Side-chain changes in a minibinder against a Streptococcus acetyltransferase

The site on this Streptococcus acetyltransferase mixes aromatic rings with acidic, basic and neutral polar groups. A binder must cover the nonpolar surface while offering partners to the polar groups it shields from water.

Target sequence: MFTIRKANLDDIRAIQEVCSQTWQATYHDIYTTAYIDRVIDEHYNLERLKQDVLENSSFWNGYWVAEKEGEILGCIAGGMDEKEHANVYVLYISPKAQRQGAGHLLLKTLTDYQKMHFNAKEQWVSVAEDNTIGIPFYEKEGFILDHILDNSHDNAEARDLQYKRDI

Starting 79-residue minibinder: MLKINAPQINELKRISAMFYKTSKDSKKAVKDFREKVDKGKATKEDLEEFEKILMKAKEVDERGKKDLKILVKDILETQ

Here is the predicted structure of the unmutated complex.
């Protein structure tokens, strides 16, 4: 059974590891290992994660983690955008913990926070077209495809899908 | 035309919201402090709060600029 809790500074290495594992699993066939490593170094480094765990503002709501038997196996983060829409920016589940309900619990926790603190009425997520695990998950959670990004047309790459739901 | 992936869109949204928030906070702080000054009711505490709000907005803006440089490099690399 997963416990969902707000992340603290002791969690930042575990969050980085979940992010790295998820990026490798999701994007291994799309991006080189060198690029994935650079994304982790530049966007999910420990200094950035320290700031992101401590941040508690409208534009960034901190991190929540899914913990099972003392192990961090998932994380979620989001924020309100300038249109006052809620967003899920990060939702990563370790491959070994997928399909066990952690994603639903994380999403419910962030969503309840966004509703309570910001009176959020709709929630958005960006999903790669070939994210075959994420798309069914978001559709099951009530997200509906709103549009495909025009500037994400690729010669051989998957497009980016913009999903939303009322909350 | 630029190719932007979902994680890059998320970072752009976060950075955009950051700049919007600091702009809003700065405008409100200026309006509120000027109103008190114009009425002859500004206190030392009002001045200190005004400075605190603007200096916080500056710190967030500098973080947003740093994050933006990283995002721009990331986007250009994936073309």
């Amino acid at each position: 059974m997963f416990t969902i809790r707000k992340a603290n500074l002791d969690d930042i290495r575990a969050i980085q590891e979940v992010c790295s594992q998820t990026w490798q699993a999701t994007y291994h066939d799309i991006y080189t290992t060198a690029y994935i490593d650079r994304v982790i170094d530049e966007h999910y480094n420990l200094e950035r994660l320290k700031q992101d765990v401590l941040e508690n503002s409208s534009f960034w709501n901190g991190y929540w983690v899914a913990e099972k038997e003392g192990e961090i196996l998932g994380c979620i983060a989001g924020g309100m955008d300038e249109k006052e829409h809620a967003n899920v920016y990060v939702l990563y589940i370790s491959p070994k913990a997928q399909r066990q309900g952690a994603g639903h619990l994380l999403l419910k926790t962030l969503t309840d926070y966004q509703k309570m603190h910001f009176n959020a009425k709709e929630q958005w997520v960006s999903v790669a077209e070939d994210n075959t695990i994420g798309i069914p998950f978001y559709e099951k959670e009530g997200f509906i495809l709103d549009h495909i990004l025009d500037n994400s047309h690729d010669n051989a790459e998957a497009r980016d899908l913009q999903y939303k739901r009322d909350i | 035309m630029l190719k932007i992936n979902a994680p890059q869109i998320n970072e752009l949204k976060r950075i955009s919201a950051m700049f919007y928030k600091t702009s809003k906070d700065s405008k409100k702080a200026v309006k509120d402090f000027r109103e008190k000054v114009d009425k002859g009711k500004a206190t030392k505490e009002d001045l200190e709060e005004f400075e605190k709000i603007l200096m916080k907005a500056k710190e967030v803006d500098e973080r947003g600029k740093k994050d933006l440089k990283i995002l721009v490099k990331d986007i250009l690399e994936t073309q």

All structures and binding effects here are computed rather than measured. The starting design, which is the first lead, meets the target mainly through helices 1 and 4. Residues belong to the binder unless marked as the target's.

1. In p.Ile9His/p.Met18Tyr, both changes fall in helix 1, where Ile9 rests on target Leu149 and Asp160, and Met18 on target Phe59. Taken as a pair, they appear to disfavor predicted binding and are dropped. His9 adds hydrogen bonds to target Asp160 and Gln162, and Tyr18 stays on target Phe59. The new bonds may not repay the cost of desolvating histidine.

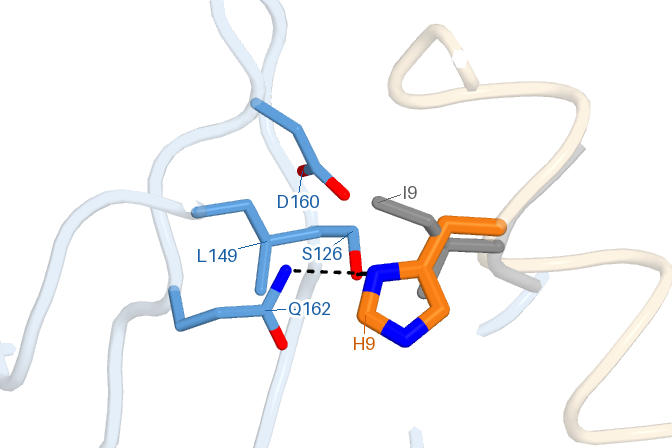
The p.Ile9His change, old side chain gray and new orange, with target Leu149, Asp160 and Gln162 in blue. In every panel, a dashed line is a polar contact in that particular model; only those that persist from model to model count as bonds in the text.

2. The design p.Asn5Glu/p.Met18Val/p.Ile70Leu/p.Asp74Phe alters Met18, loop residue Asn5 (hydrogen-bonded to target Tyr31), and helix 4 residues Ile70 (against target Glu42) and Asp74 (bonded to target Tyr35 and His43). Predicted binding is sharply down versus the current lead, which stands. No reliable pose emerges, so lost hydrogen bonding is only a possible cause.

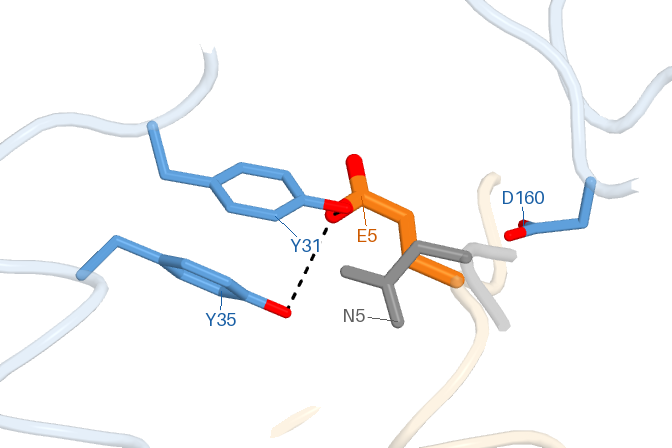
The p.Asn5Glu change with target Tyr31, Tyr35 and Asp160.

3. Along helix 1, p.Pro7Glu/p.Asn10Ile/p.Arg14Lys/p.Ala17Arg replaces residues touching target Trp23, Tyr89, Trp60 and Phe59, respectively. This design is predicted to bind far more loosely and is discarded. Its placement is too uncertain for contacts to explain why.

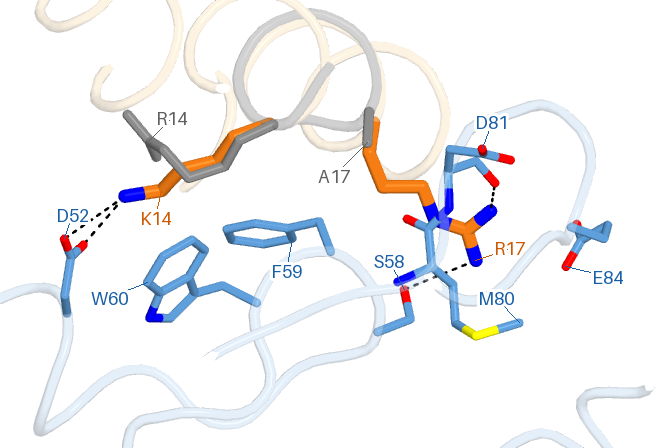
The p.Arg14Lys/p.Ala17Arg changes with target Phe59, Trp60 and Asp81.

4. In p.Ala6His/p.Ile70Ala/p.Lys73Trp/p.Thr78Tyr, Ala6 of helix 1 starts against target Ser126 and Val127. On helix 4, Ile70 and Lys73 meet target Glu42, and Thr78 meets target Tyr35. Together, the changes appear to disfavor modelled binding and are not kept. His6 bonds to target Ser126, Trp73 lies on target Arg38, and Tyr78 reaches target Glu157. Contact with target Glu42 fades and Asn5 loses its hydrogen bond, perhaps because the larger residues shift the binder.

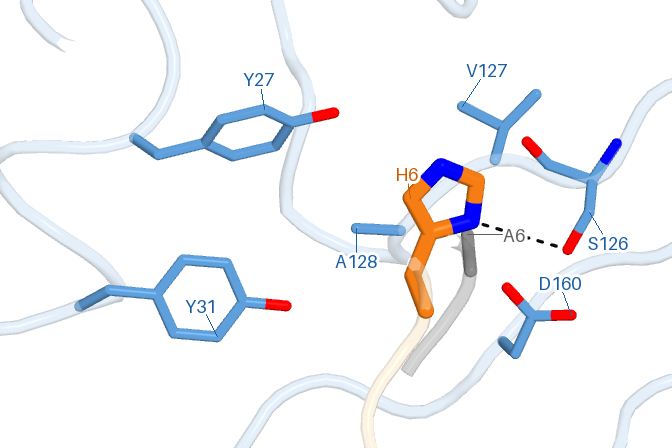
The p.Ala6His change with target Ser126, Val127 and Ala128.

5. The pair p.Asn5Glu/p.Gln8Arg replaces the partner of target Tyr31 and a helix 1 glutamine that grazes target Tyr35. Computed binding is far below that of the current lead, which is retained. Glu5 touches target Tyr31 without a hydrogen bond, while Arg8 bonds to target Tyr35 but approaches target Arg38. Both the lost bond and charge repulsion may contribute.

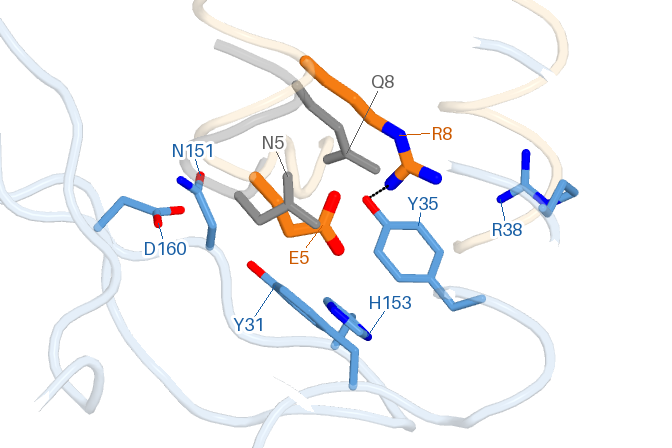
The p.Asn5Glu/p.Gln8Arg changes with target Tyr31, Tyr35 and Arg38.

6. With p.Ile4Met/p.Tyr20Asn, the old residues are a loop isoleucine skimming target Asn151 and Asp160 and a helix 1 tyrosine against target Glu82. The design is expected to bind much like the current lead and is not adopted. The Met4 backbone bonds to target Asn151 and Asn20 still touches target Glu82, suggesting that the ring is dispensable.

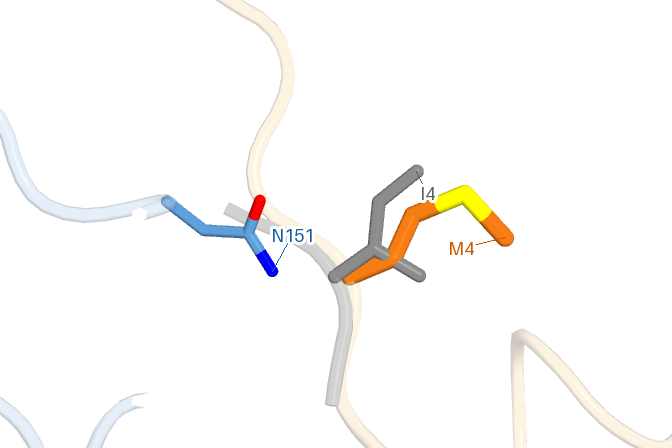
The p.Ile4Met change with target Asn151.

7. The design p.Gln8Thr/p.Lys21Gln changes Gln8, near target Tyr35, and loop residue Lys21, which lies on target Phe59. As a pair, the changes appear to disfavor predicted binding and are set aside. Thr8 has no stable partner, and Gln21 bonds to target Ser58 instead. Asp74 also loses its bond to target Tyr35, so the cost may be partly indirect.

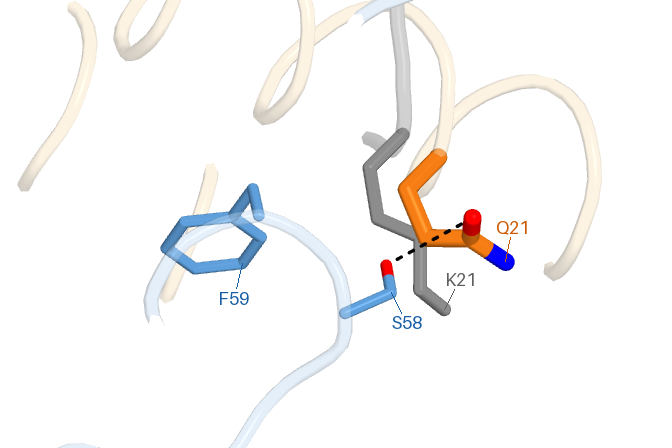
The p.Lys21Gln change with target Ser58 and Phe59.

8. In p.Lys13Asn/p.Met18Phe/p.Lys21Val/p.Lys73Tyr, Lys13 of helix 1 initially bonds to target Asn87 and lies along target Tyr89. Met18 and Lys21 touch target Phe59, and Lys73 pairs with target Glu42. Modelled binding is down, and the current lead remains. The new residues keep most of these neighbors, but Asn13 loses the hydrogen bond, probably for lack of reach.

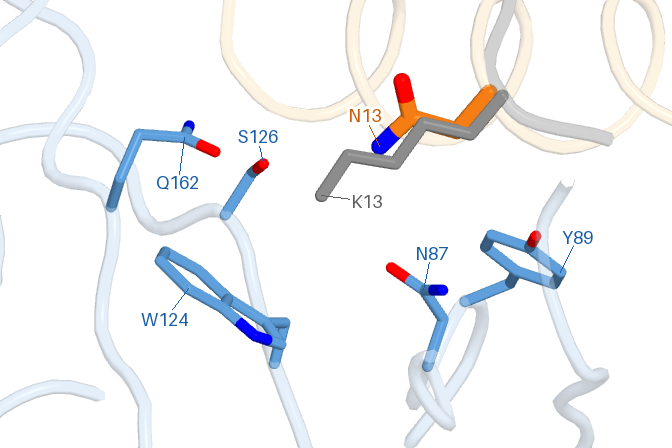
The p.Lys13Asn change with target Asn87, Tyr89 and Gln162.

9. On helix 1, p.Pro7Phe/p.Ile9Met replaces a proline against target Trp23 and an isoleucine against target Leu149 and Asp160. The design is predicted to bind more tightly and becomes the current lead. Phe7 contacts target Trp23, Val39, His43 and Tyr44, Met9 meets target Ser126 and Leu149, and Lys13 gains a bond to target Gln162. The ring plausibly fills a largely aromatic pocket, although neither change is tested alone.

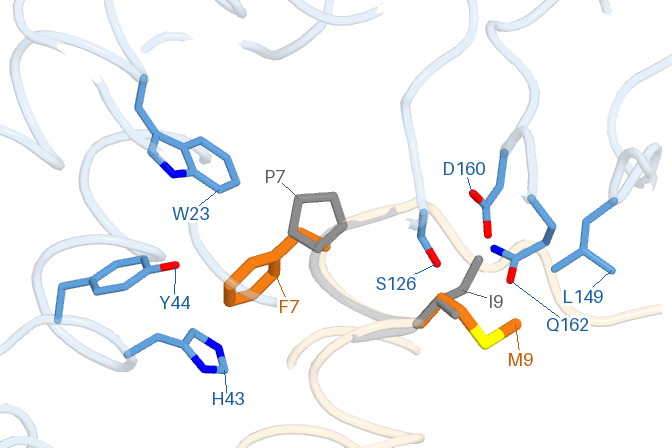
The p.Pro7Phe/p.Ile9Met changes with target Trp23, His43, Tyr44, Ser126 and Leu149.

10. The pair p.Asn5Ser/p.Glu77Lys alters Asn5, now bonded to target Tyr31 and Tyr35, and Glu77 of helix 4, salt-bridged to target Arg38. Taken together, the changes appear to disfavor computed binding and are dropped. Ser5 reaches neither tyrosine, and Lys77 puts positive charge beside the arginine. Either could account for the decline.

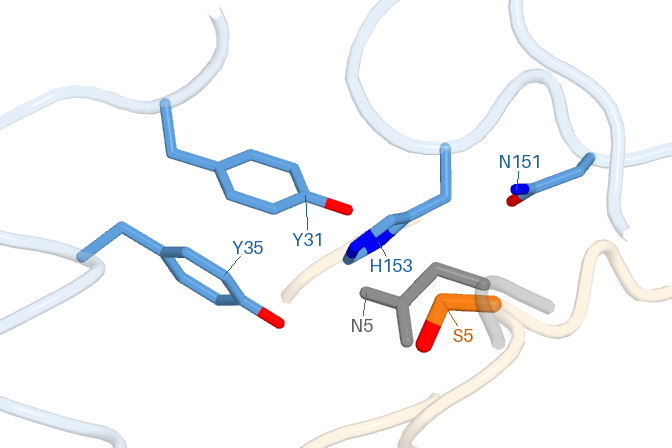
The p.Asn5Ser change with target Tyr31 and Tyr35.

11. In p.Lys24Arg/p.Val60Ile/p.Asp74Glu/p.Glu77Lys, Lys24 of helix 2 starts at the edge of target Glu84, and loop residue Val60 on target Phe59. The two acids engage target Tyr35, His43 and Arg38. Predicted binding is down versus the current lead, which stays. Arg24 gains a salt bridge to target Glu84 and Ile60 keeps its contact, but Glu74 misses target His43 and Lys77 again faces target Arg38. The helix 4 losses may outweigh the new bridge.

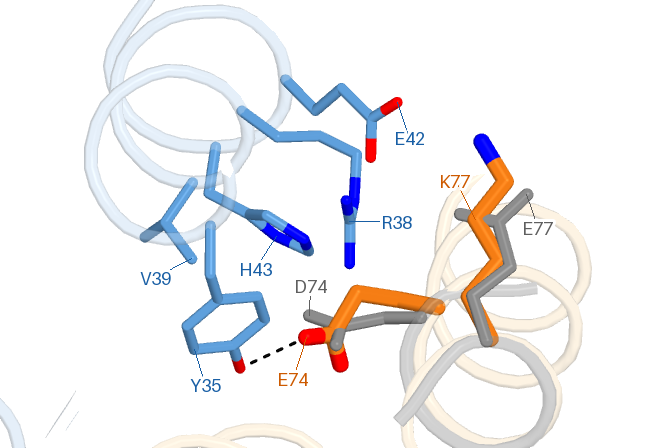
The p.Asp74Glu/p.Glu77Lys changes with target Tyr35, Arg38 and His43.

12. The design p.Ser16His/p.Asp74Glu replaces a helix 1 serine brushing target Glu82 and the aspartate bonded to target Tyr35 and His43. It is expected to bind more loosely and is not retained. His16 settles against target Glu82. Glu74 keeps both bonds but nears target Glu42, so the longer acid may incur repulsion.

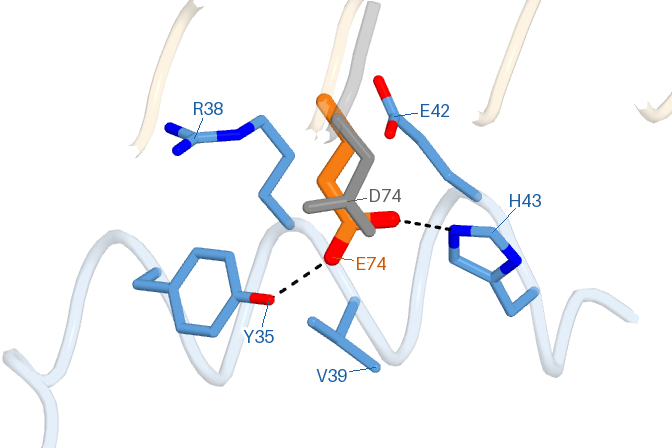
The p.Asp74Glu change with target Tyr35, Glu42 and His43.

13. With p.Lys13His/p.Glu77Lys, the changes fall on the lysine bonded to target Asn87 and Gln162 and the glutamate paired with target Arg38. In combination, they appear to disfavor predicted binding strongly and are discarded. His13 makes neither bond, and Lys77 sits by a like charge. Weakened anchoring on both helices could explain the large drop.

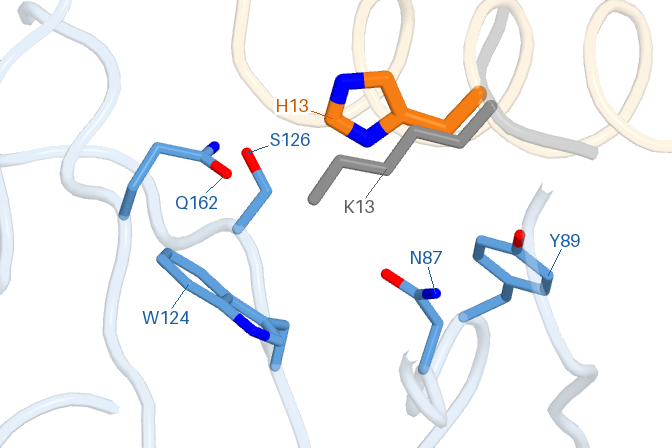
The p.Lys13His change with target Asn87, Tyr89 and Gln162.

14. In p.Leu2Gln/p.Ala6Asn/p.Phe7Ala/p.Tyr20Val, loop residue Leu2 has no lasting contact, Ala6 lies on target Ser126 through Ala128, Phe7 occupies its pocket, and Tyr20 touches target Glu82. Modelled binding is steeply down, leaving the current lead in place. Ala7 retains only target Trp23, Asn6 bonds to target Tyr27 but covers less of the strand, and contacts at positions 2 and 20 are unchanged. Lost packing is the likely cost.

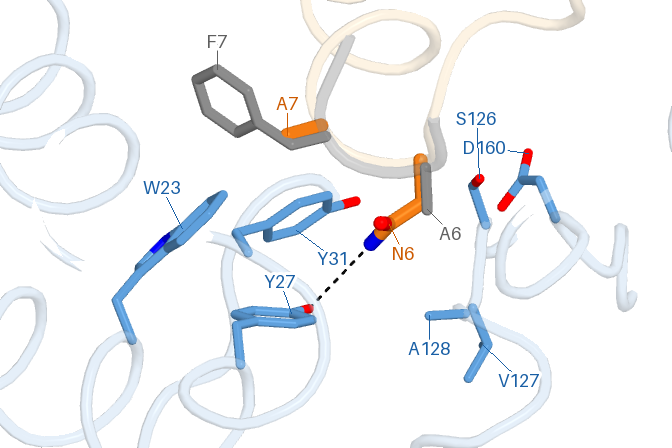
The p.Ala6Asn/p.Phe7Ala changes with target Trp23, Tyr27 and Ser126.

15. The design p.Lys3Thr/p.Asn10His/p.Lys73Glu/p.Glu77Asp alters a loop lysine grazing target Asn151, an asparagine bonded to target Tyr89 and Ser126, and the salt bridges to target Glu42 and Arg38. It is predicted to bind about like the current lead and is not adopted. Thr3 touches target Asn151, and His10 bonds to the backbone of target Val88, Tyr89 and Ser126. Asp77 keeps its bridge while Glu73 disengages, suggesting that the Lys73 bridge is dispensable or its loss is offset.

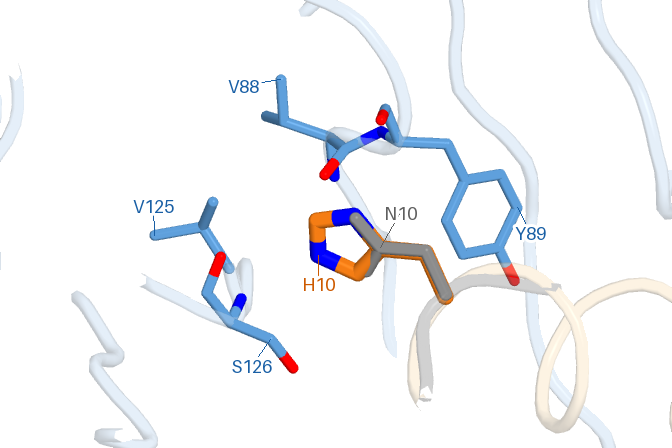
The p.Asn10His change with target Val88, Tyr89 and Ser126.

16. The changes p.Asp38Glu/p.Glu48Lys/p.Glu59Lys/p.Ile75Leu lie in helix 2, helix 3, a loop and helix 4, all at positions without stable target contact. As a set, they appear to favor predicted binding strongly and are carried forward. Only Glu38 reaches the target, bonding to its His147. Val30 and Arg34 also meet target Glu82, while some contacts with target Tyr44 and Phe59 lapse. The longer acid may help recruit helix 2, but the other changes could act through overall charge or helix packing.

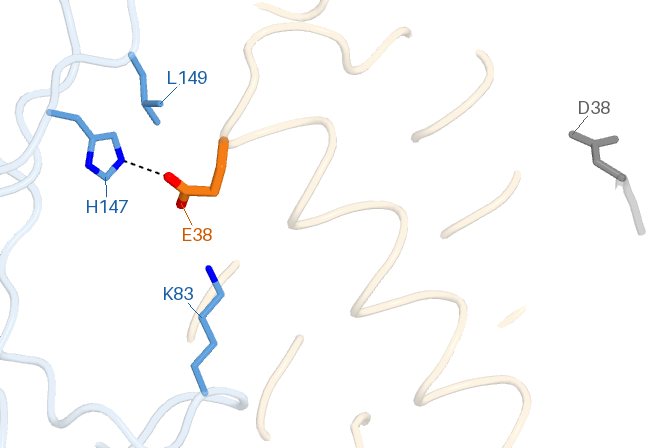
The p.Asp38Glu change, with the old binder laid onto the new pose, beside target Lys83, His147 and Leu149.

The best design overall is p.Pro7Phe/p.Ile9Met/p.Asp38Glu/p.Glu48Lys/p.Glu59Lys/p.Ile75Leu. Its predicted binding is far better than that of the start, and its interface is modelled with confidence.

Final sequence: MLKINAFQMNELKRISAMFYKTSKDSKKAVKDFREKVEKGKATKEDLKEFEKILMKAKKVDERGKKDLKILVKDLLETQ

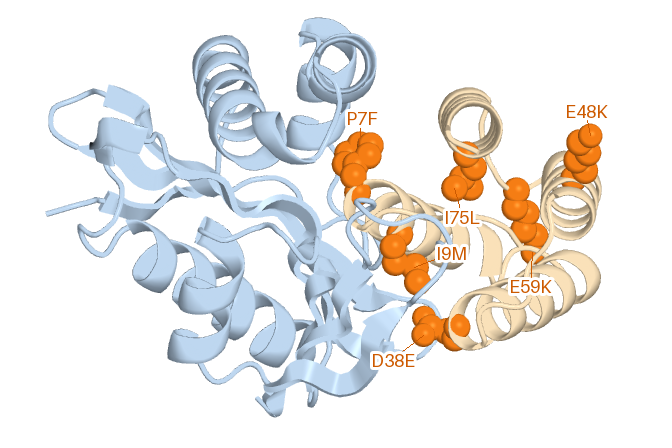
The final complex, with the target pale blue, the binder pale orange and side chains that differ from the start as orange spheres.

Because every design combines changes, preferences at single positions are inferences. The predictions favor an interface carried by helix 1: a small residue at position 6, an aromatic ring at 7 against target Trp23, Val39 and His43, and a flexible nonpolar chain at 9. They also favor a hydrogen-bonding residue at 10 and a lysine at 13 that reaches target Asn87 and Gln162.

Around this core, the predictions favor asparagine at 5 and aspartate at 74 near target Tyr35, an acid at 77 facing target Arg38, and glutamate at 38 reaching target His147, accompanied by Lys48, Lys59 and Leu75. They argue against bulk at 6, alanine at 7, shorter residues at 13, glutamate at 5 or 74, and added positive charge beside target Arg38.